# Substitutions in an antibody Fv directed at a MoaD/ThiS family protein

Target, a MoaD/ThiS family protein from Paenibacillaceae: MRIEASVPGLLTDCTGGRAKFPLEADTLREALDRMFSDYPLLKRHVYNENGEVRKHVLLCYNKDNIDWLDDLDIPLRPGDKLFVMQLVSGG

Starting antibody Fv: VH: QVQLQQSDAELVKPGASVKISCKASGYTSEINLIHWVKQKPEQGLEWIGYIWIYSGKGKYNEKFKGKATLTADKSSSTAYMQLNSLTSEDSAVYFCKMNDGPYWGQGTTLTVSS VL: DIVMTQSQKFMSTSLGNRVSVTCKASQNIDKYVAWFQQKPGQSPKTLIYSASIRASGVPDRFTGSGSGTDFTLTINNVQSEDLAEYFCQQYDDLPFTFGGGTKLEIK

Structure prediction before any mutation:
């Protein structure tokens, strides 16, 4: 399944200069694993050294922060979106 | 282009509740996330919390849990903050702020007067 | 809560000068600092985020620097429209907290 991922402009240097890019995965967990495997610098901006999502970062699947989800083995559907948001952004 | 329009100033009695609105225009998307900030001259600025309009979910400064309730209506791109059990300490200017970009609402002055 | 201290509550300068507004965090917050400008009678406006990145539409005479605990907003070639109060904010940990503000006067 091919879905669109996106990052804020500040993080495009971590994703090869692209604010939006495709991911090939069948589940949300697989999509997250692939995204951070493909872009390890992005992983460092999203997660702290304890492996937790940073307090000013939202890692969102469609309209949910992944921290609000009980299980990440969710089958992906066409048009699903994965985004990184930063709380406190100047544009 | 992007604007945040807040509801008018409120004058209320202690113990009452108010609901302040913040309508986003010129930009609507799944990433509409609104912060709320309280400003008093002698106490400066305080972050109350945020709400993600699309999801209806957000997070609060622990200090404001029970005082503030953040809600949203995604069809109108409007965020709301309800303040309960008002006292004179709640008299302030309240701002909404768009997460993305430099955009702040014009502020809503709340006066709690006995 | 992380305390953000702006030790200079008031500053005065002349047109064309350079001024620096400082902000100190009570713990290491890496570069997760924003700066806001609030002109008299107006809403705040974001100037800087991530310690040094200018927000959209902000003139390049505004620069931010620092990391860890000590942060500086520098205004080069001060203009009359720079008459404002300036606030720092940390967003490394919840709750996000602001400094007490620095009022800049222009003679």
């Amino acid at each position: 399944m091919r879905i669109e991922a996106s990052v804020p402009g500040l993080l495009t240097d971590c994703t090869g200069g692209r604010a939006k890019f495709p991911l090939e995965a069948d589940t949300l967990r697989e999509a997250l694993d692939r995204m951070f495997s493909d872009y390890p610098l992005l992983k460092r901006h999203v997660y702290n050294e304890n492996g937790e999502v940073r307090k000013h970062v939202l890692l969102c699947y469609n309209k949910d922060n992944i921290d609000w989800l009980d299980d990440l083995d969710i089958p992906l559907r066409p048009g699903d979106k994965l985004f990184v948001m930063q709380l406190v952004s100047g544009g | 282009q992007v604007q945040l329009q807040q509801s008018d100033a409120e004058l209320v009695k202690p113990g009452a509740s108010v609901k302040i609105s913040c309508k986003a225009s010129g930009y609507t998307s799944e990433i509409n996330l609104i912060h709320w900030v309280k400003q008093k001259p002698e106490q400066g600025l305080e972050w109350i919390g945020y709400i993600w309009i699309y999801s209806g979910k957000g997070k609060y400064n622990e200090k404001f849990k029970g005082k503030a309730t953040l809600t949203a209506d995604k069809s109108s791109s409007t965020a709301y903050m309800q303040l309960n059990s008002l006292t004179s300490e709640d008299s302030a200017v309240y701002f909404c702020k768009m997460n993305d970009g430099p955009y702040w609402g014009q502020g809503t002055t709340l006066t709690v007067s006995s | 809560d992380i305390v953000m201290t702006q030790s200079q509550k008031f500053m005065s300068t002349s047109l064309g000068n350079r001024v620096s507004v400082t902000c100190k965090a009570s713990q290491n917050i890496d570069k997760y600092v924003a700066w806001f400008q609030q002109k008299p009678g107006q809403s705040p406006k974001t100037l800087i985020y991530s310690a040094s990145i200018r927000a959209s539409g902000v003139p390049d005479r505004f620069t931010g620097s620092g990391s860890g605990t000590d942060f500086t907003l520098t205004i080069n070639n001060v203009q009359s429209e720079d008459l404002a109060e300036y606030f720092c904010q940390q967003y490394d940990d919840l709750p996000f907290t602001f400094g007490g503000g620095t009022k800049l006067e222009i003679k």

The site comprised a target strand surface bearing Leu58, Cys60, Phe83 and Met85, the loops around His56 and Lys63, helical Leu10 and Trp68, and the tail from Leu87 to Gly91. The heavy chain faced the strands and the Lys63 loop, the light chain faced His56 and Leu10, and both met the tail.

All structures and binding outcomes here were predicted by computation, not measured at the bench. Numbering is sequential along each chain, rather than by an antibody convention. Each trial was compared with the baseline, the best design up to that point.

## Trial 1: Heavy-chain Trp52Leu

Heavy-chain Trp52Leu, in CDR-H2, was favored by the calculation and entered the baseline. Tryptophan had lain against target Cys60, Lys63, Asp64, Trp68, Phe83 and Met85, whereas leucine kept only Trp68. Heavy-chain Ile31 now reached Cys60, and heavy-chain Lys74 no longer sat near the like-charged target Lys63. The smaller side chain may have let the loops settle more comfortably.

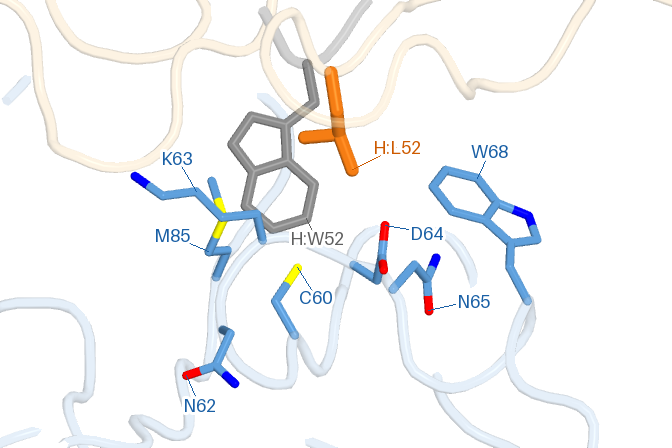
Heavy-chain Trp52Leu, with the old side chain gray, the new one orange, and target residues including Cys60, Trp68 and Met85 blue. Dashes in these pictures mark polar contacts in a single prediction; the text goes by what most predictions agree on, which may be fewer bonds.

## Trial 2: Light-chain Tyr32Pro

Light-chain Tyr32Pro, in CDR-L1, made little difference to the calculation and was not kept. Proline rested against target His56 as tyrosine had, suggesting that this contact did not require an aromatic ring.

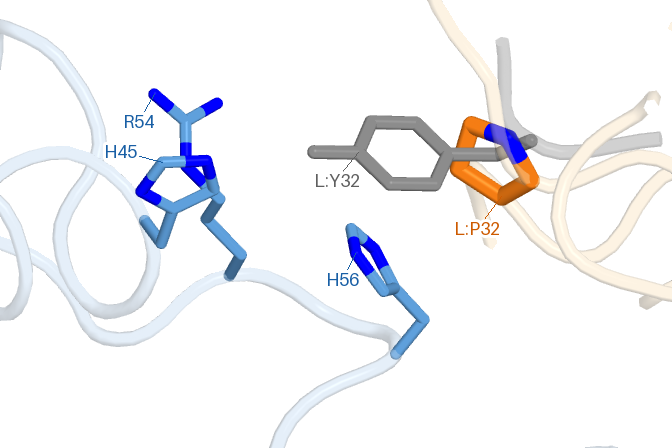
Light-chain Tyr32Pro beside target His45, Arg54 and His56.

## Trial 3: Heavy-chain Gly58Arg and light-chain Tyr32Ala

The combination of heavy-chain Gly58Arg and light-chain Tyr32Ala was strongly disfavored. Arginine, like glycine, only grazed target Trp68, while alanine gave up the packing on target His56. Heavy-chain Gly101 also lost its backbone hydrogen bond with target Ser89. Either substitution could have been responsible.

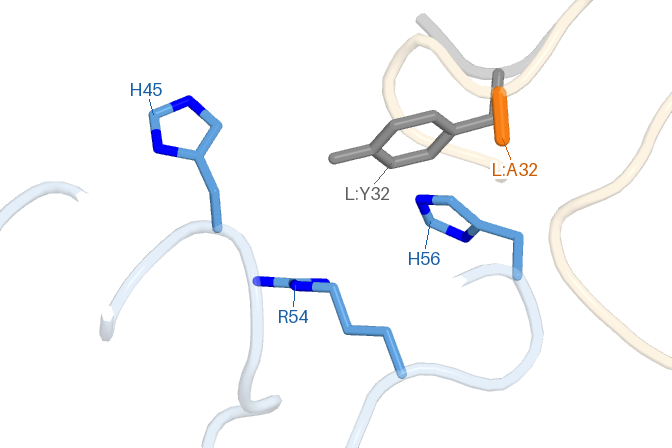
Light-chain Tyr32Ala with target His45, Arg54 and His56.

## Trial 4: Light-chain Leu94Asn and Phe96Tyr

The calculation strongly disfavored light-chain Leu94Asn with Phe96Tyr, both in CDR-L3. Asparagine lost leucine's faint contact with target Lys55. Tyrosine held target Leu87 but not His56, and heavy-chain His35 lost Leu87. An added hydroxyl may have suited this nonpolar contact poorly, although its effect was not isolated.

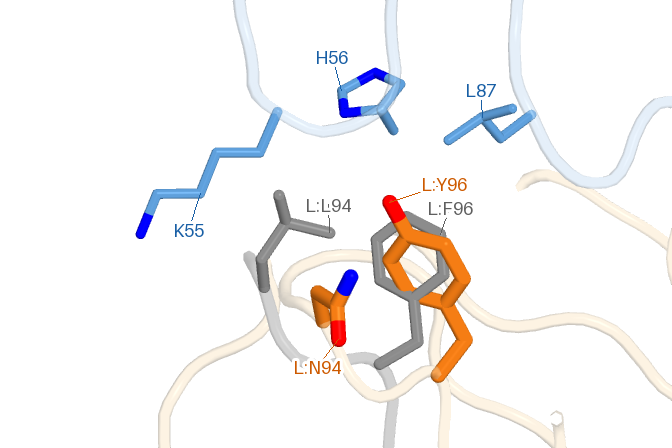
Light-chain Leu94Asn and Phe96Tyr near target Lys55, His56 and Leu87.

## Trial 5: Heavy-chain Leu52Arg

Heavy-chain Leu52Arg was strongly disfavored. Leucine had packed against target Trp68, but with arginine the binding arrangement could not be predicted reliably. A long, positively charged side chain plausibly fitted badly between hydrophobic residues and target Lys63.

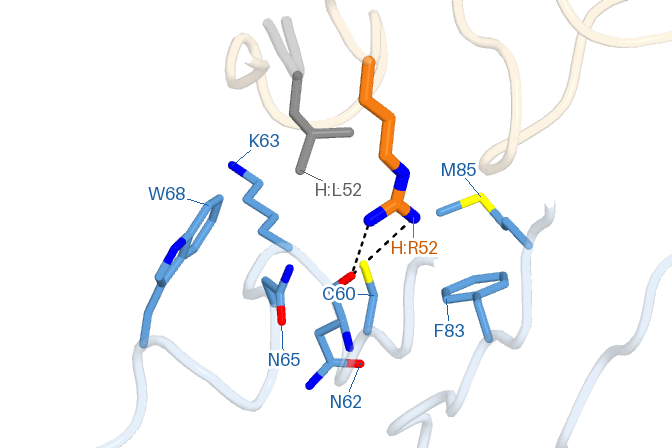
Heavy-chain Leu52Arg among target residues including Lys63, Trp68 and Phe83.

## Trial 6: Heavy-chain Lys57Gln and light-chain Asp30Leu

Heavy-chain Lys57Gln with light-chain Asp30Leu was neither favored nor disfavored, and the baseline stood. In CDR-H2, glutamine preserved lysine's packing on target Trp68 and added a hydrogen bond to the Asn65 backbone, but heavy-chain Leu52 lost Trp68. In CDR-L1, the new leucine merely brushed target Arg54, where aspartate had made no stable contact.

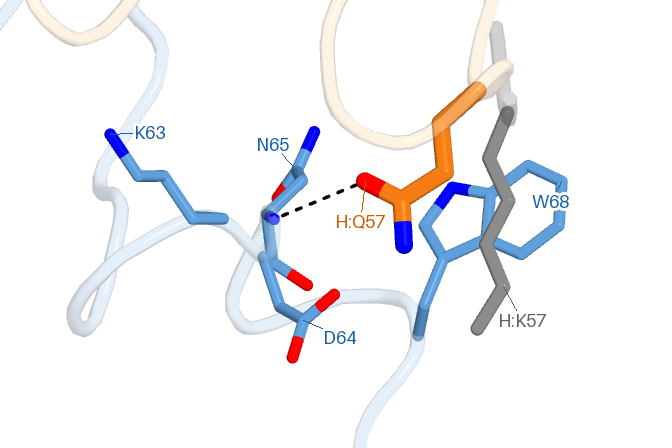
Heavy-chain Lys57Gln beside target Asp64, Asn65 and Trp68.

## Trial 7: Heavy-chain Asn32Pro and light-chain Ser50Asp

The calculation favored heavy-chain Asn32Pro with light-chain Ser50Asp, and both were carried forward. In CDR-L2, serine had scarcely reached target Leu10, whereas aspartate, a good hydrogen-bond acceptor, bonded to target Gln86. Neither asparagine nor proline made lasting target contact, but proline may have shaped CDR-H1: nearby heavy-chain Glu30 gained a salt bridge with target Lys20, while also approaching the like-charged Glu4. Backbone hydrogen bonds to target Ser89 were lost. Neither substitution could be credited alone.

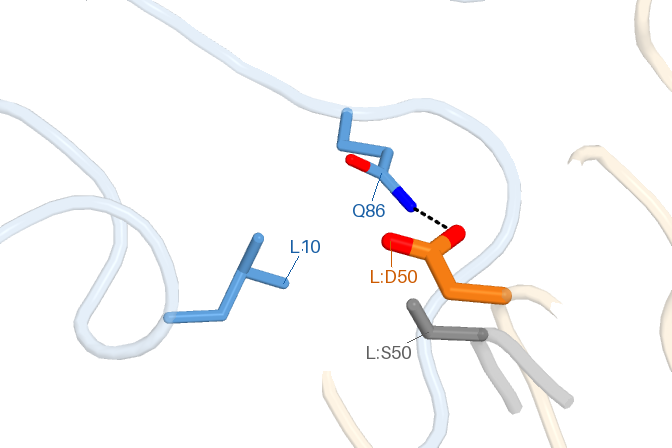
Light-chain Ser50Asp with target Leu10 and Gln86.

## Trial 8: Heavy-chain Leu33Phe and light-chain Asp50Ser

Pairing heavy-chain Leu33Phe with light-chain Asp50Ser left the prediction about level, so neither was kept. In CDR-H1, phenylalanine retained target Leu87 and exchanged Met85 for Leu58. Restoring serine removed the hydrogen bond to target Gln86, which was therefore either dispensable or offset by other changes.

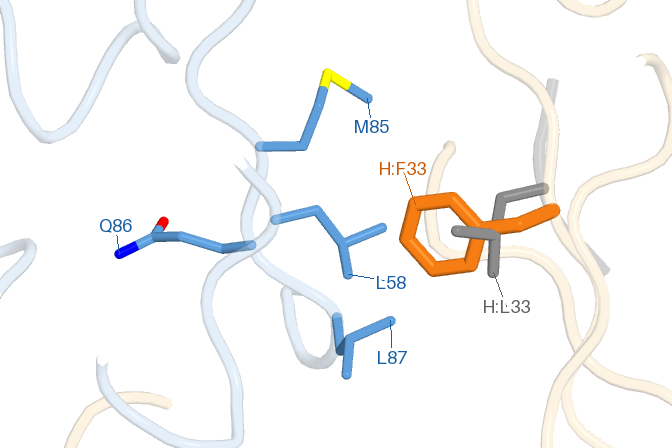
Heavy-chain Leu33Phe near target Leu58, Met85 and Leu87.

## Trial 9: Heavy-chain Gly58Asn and light-chain Phe96Ile

Heavy-chain Gly58Asn together with light-chain Phe96Ile was disfavored. Asparagine remained at the fringe of target Trp68. Phenylalanine had packed against target Lys55, His56, Leu87 and Val88, and isoleucine held none of them. Losing the ring's reach was a plausible cause, though replacing a flexible glycine might also have mattered.

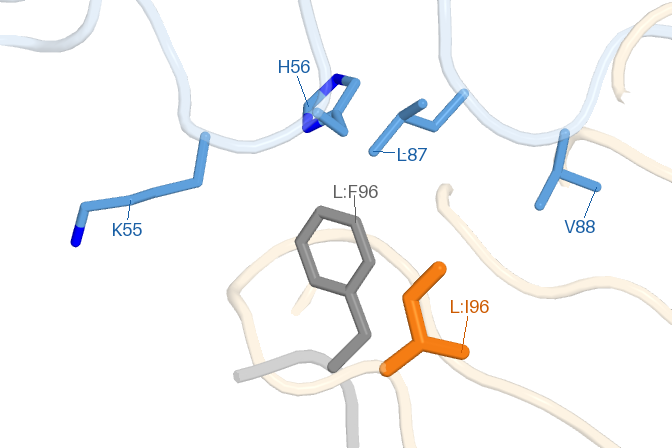
Light-chain Phe96Ile with target Lys55, His56, Leu87 and Val88.

## Trial 10: Heavy-chain Gly101Ile and light-chain Tyr49Ile

The calculation was indifferent to heavy-chain Gly101Ile with light-chain Tyr49Ile, and the baseline remained. CDR-H3 position 101 stayed marginal to the target tail. At framework position 49, isoleucine kept target Leu10 and traded Ser89 and Gly90 for Val88. Light-chain hydrogen bonds to target Gln86 and Gly90 disappeared, perhaps balanced by new packing elsewhere.

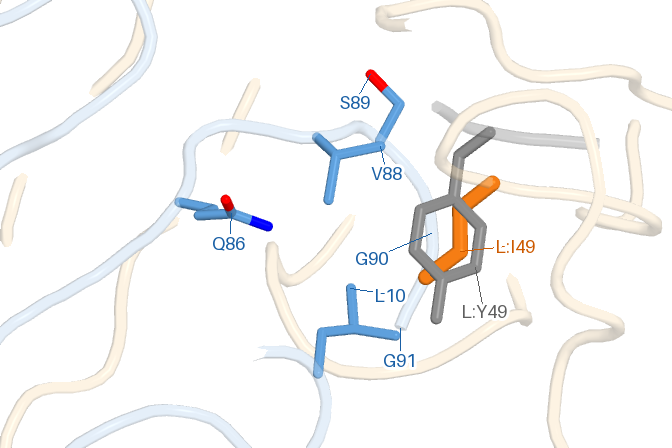
Light-chain Tyr49Ile beside target Leu10, Val88, Ser89 and Gly90.

## Trial 11: Heavy-chain Tyr50Ser

Heavy-chain Tyr50Ser, in CDR-H2, was strongly disfavored by the calculation. Tyrosine had bridged target Leu58 and Leu87, and serine reached neither. Because the substitution was made alone, it pointed to a need for nonpolar bulk against these leucines.

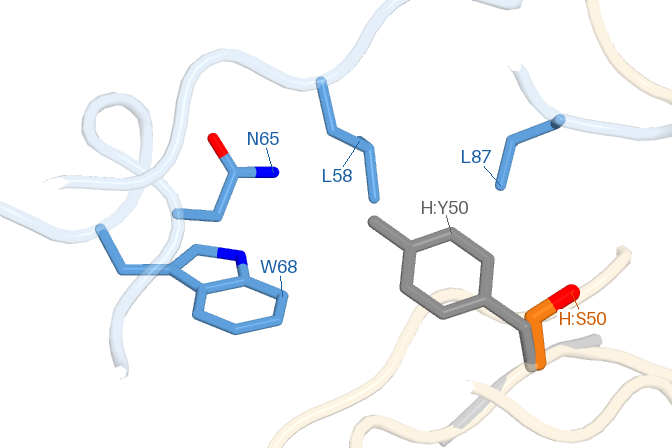
Heavy-chain Tyr50Ser with target Leu58, Trp68 and Leu87.

## Trial 12: Heavy-chain Ile31Ser and light-chain Tyr32His

The calculation disfavored heavy-chain Ile31Ser combined with light-chain Tyr32His. Isoleucine had covered target Cys60, Phe83 and Met85, while serine touched only Phe83. Histidine kept target His56 and hydrogen-bonded to it, but lost tyrosine's packing on Arg54. Reduced packing at either position may have outweighed the new bond.

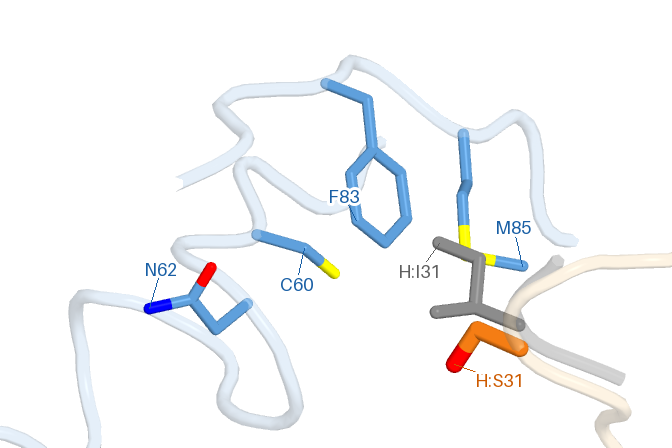
Heavy-chain Ile31Ser near target Cys60, Phe83 and Met85.

## Trial 13: Heavy-chain Lys57Val and light-chain Tyr91Leu

Heavy-chain Lys57Val with light-chain Tyr91Leu was disfavored. Valine still packed on target Trp68. In CDR-L3, leucine kept target Val88 and the backbone hydrogen bond to His56, but its packing shifted from His56 to Leu87. Light-chain Phe96 also left His56, so poorer coverage of that histidine offered one explanation for the pair's result.

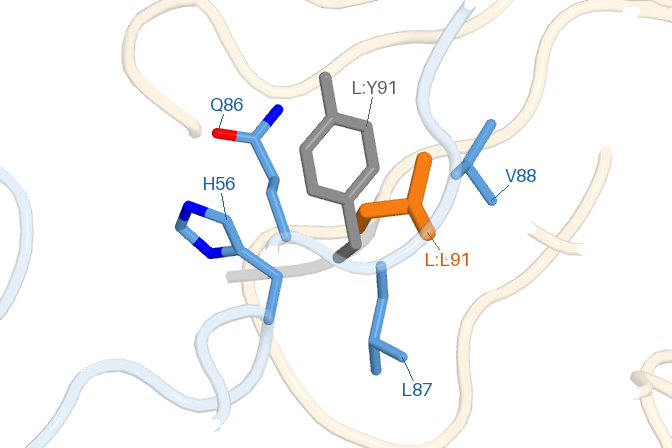
Light-chain Tyr91Leu with target His56, Leu87 and Val88.

## Trial 14: Heavy-chain Gly58Tyr and light-chain Ala55Ile

The pair heavy-chain Gly58Tyr and light-chain Ala55Ile was disfavored. Tyrosine packed on target Trp68, which glycine had only skimmed. In CDR-L2, isoleucine loosened alanine's contact with target Gly90, and light-chain Ser56 lost its backbone hydrogen bond there. The branched side chain may have crowded the tail, though the tyrosine could not be excluded as a cause.

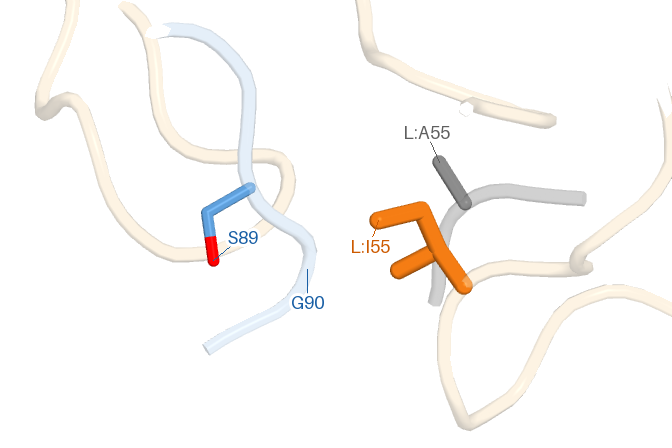
Light-chain Ala55Ile beside target Ser89 and Gly90.

## Trial 15: Heavy-chain Lys57Gln and Gly101Ala

Heavy-chain Lys57Gln with Gly101Ala was favored by the calculation, and both joined the baseline. Glutamine kept target Trp68, and its amide, able to donate and accept hydrogen bonds, engaged target Asp64 and the Asn65 backbone. Heavy-chain Ser55 and Asn99 gained hydrogen bonds to the backbones of target Lys63 and Ser89, respectively. Alanine, like glycine, hardly met the tail. Since Lys57Gln had belonged to a neutral pair in trial 6, the gain could not be assigned to it alone.

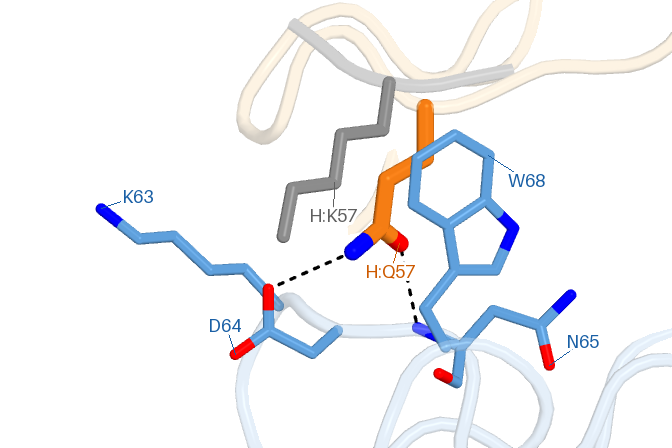
Heavy-chain Lys57Gln with target Lys63, Asp64, Asn65 and Trp68.

## Trial 16: Heavy-chain Tyr50Leu

The calculation disfavored heavy-chain Tyr50Leu. Leucine retained target Leu87 but lost Leu58, and the CDR-H2 hydrogen bonds to target Lys63 and Asp64 disappeared. The penalty was milder than serine's had been, consistent with a shorter hydrophobic side chain doing part of the ring's work.

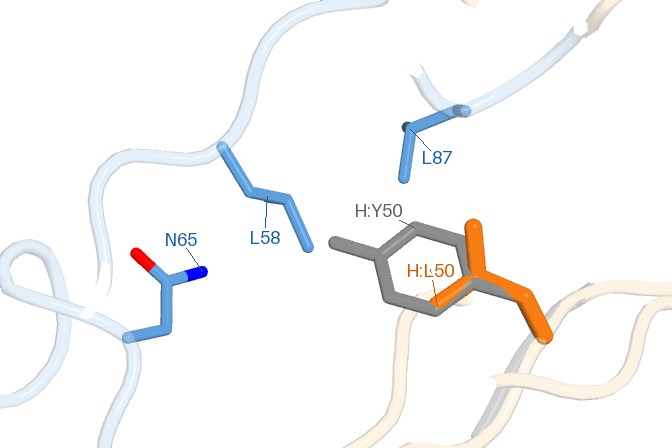
Heavy-chain Tyr50Leu near target Leu58, Asn65 and Leu87.

## Trial 17: Heavy-chain Tyr54Gln

Heavy-chain Tyr54Gln, in CDR-H2, had no clear effect on the calculation and was not adopted. Glutamine packed against target Lys63, which tyrosine had only brushed, but this apparently peripheral contact brought no advantage.

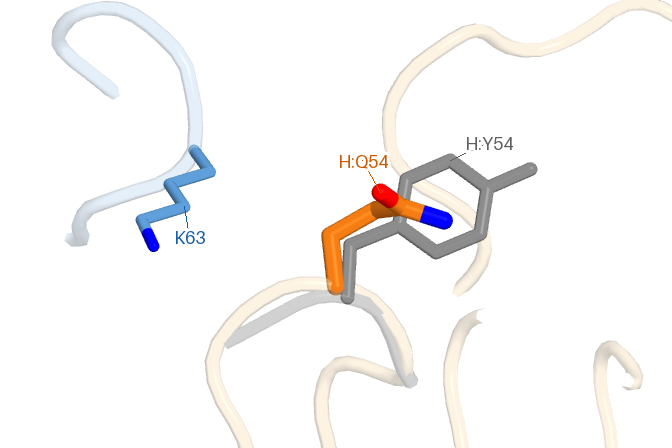
Heavy-chain Tyr54Gln beside target Lys63.

## The resulting design

The best design came from trial 15 and carried heavy-chain Asn32Pro, Trp52Leu, Lys57Gln and Gly101Ala with light-chain Ser50Asp. The calculation strongly favored it over the starting Fv and modelled its interface with confidence.

Final sequence: VH: QVQLQQSDAELVKPGASVKISCKASGYTSEIPLIHWVKQKPEQGLEWIGYILIYSGQGKYNEKFKGKATLTADKSSSTAYMQLNSLTSEDSAVYFCKMNDAPYWGQGTTLTVSS VL: DIVMTQSQKFMSTSLGNRVSVTCKASQNIDKYVAWFQQKPGQSPKTLIYDASIRASGVPDRFTGSGSGTDFTLTINNVQSEDLAEYFCQQYDDLPFTFGGGTKLEIK

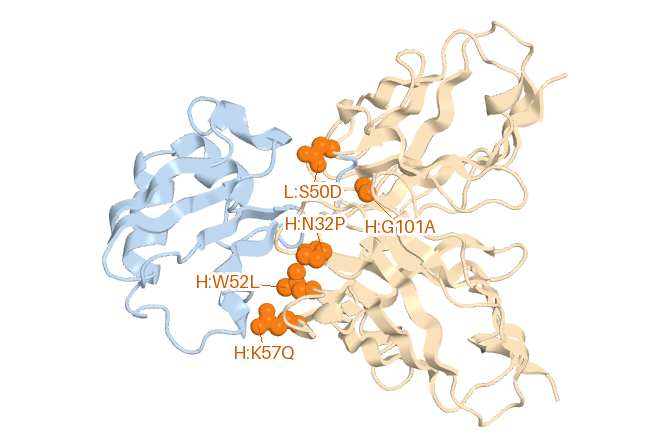
The final complex, with the target pale blue, the binder pale orange, and side chains that differ from the start as orange spheres.

## What the predictions favor against this target

The predictions favored nonpolar coverage of the target's strand surface and Leu87. The clearest evidence came from single substitutions: heavy-chain position 50 preferred tyrosine, spanning target Leu58 and Leu87, and heavy-chain position 52 preferred leucine to bulky tryptophan or charged arginine. Paired trials more tentatively supported heavy-chain Ile31 over target Cys60, Phe83 and Met85, light-chain aromatics at 91 and 96 against target His56 and the tail, and a small light-chain residue 55 beside target Gly90.

Around this core, the favored design placed polar side chains: heavy-chain Gln57 by target Asp64 and Asn65, heavy-chain Glu30 by target Lys20 and Lys81, heavy-chain Asn99 along the tail backbone, and light-chain Asp50 by target Gln86. Their separate contributions remained unresolved.

The predictions argued most firmly against shrinking heavy-chain Tyr50 or placing arginine at heavy-chain position 52. Replacing heavy-chain Gly58 or light-chain Phe96 also warranted caution, since every pair that did so was disfavored.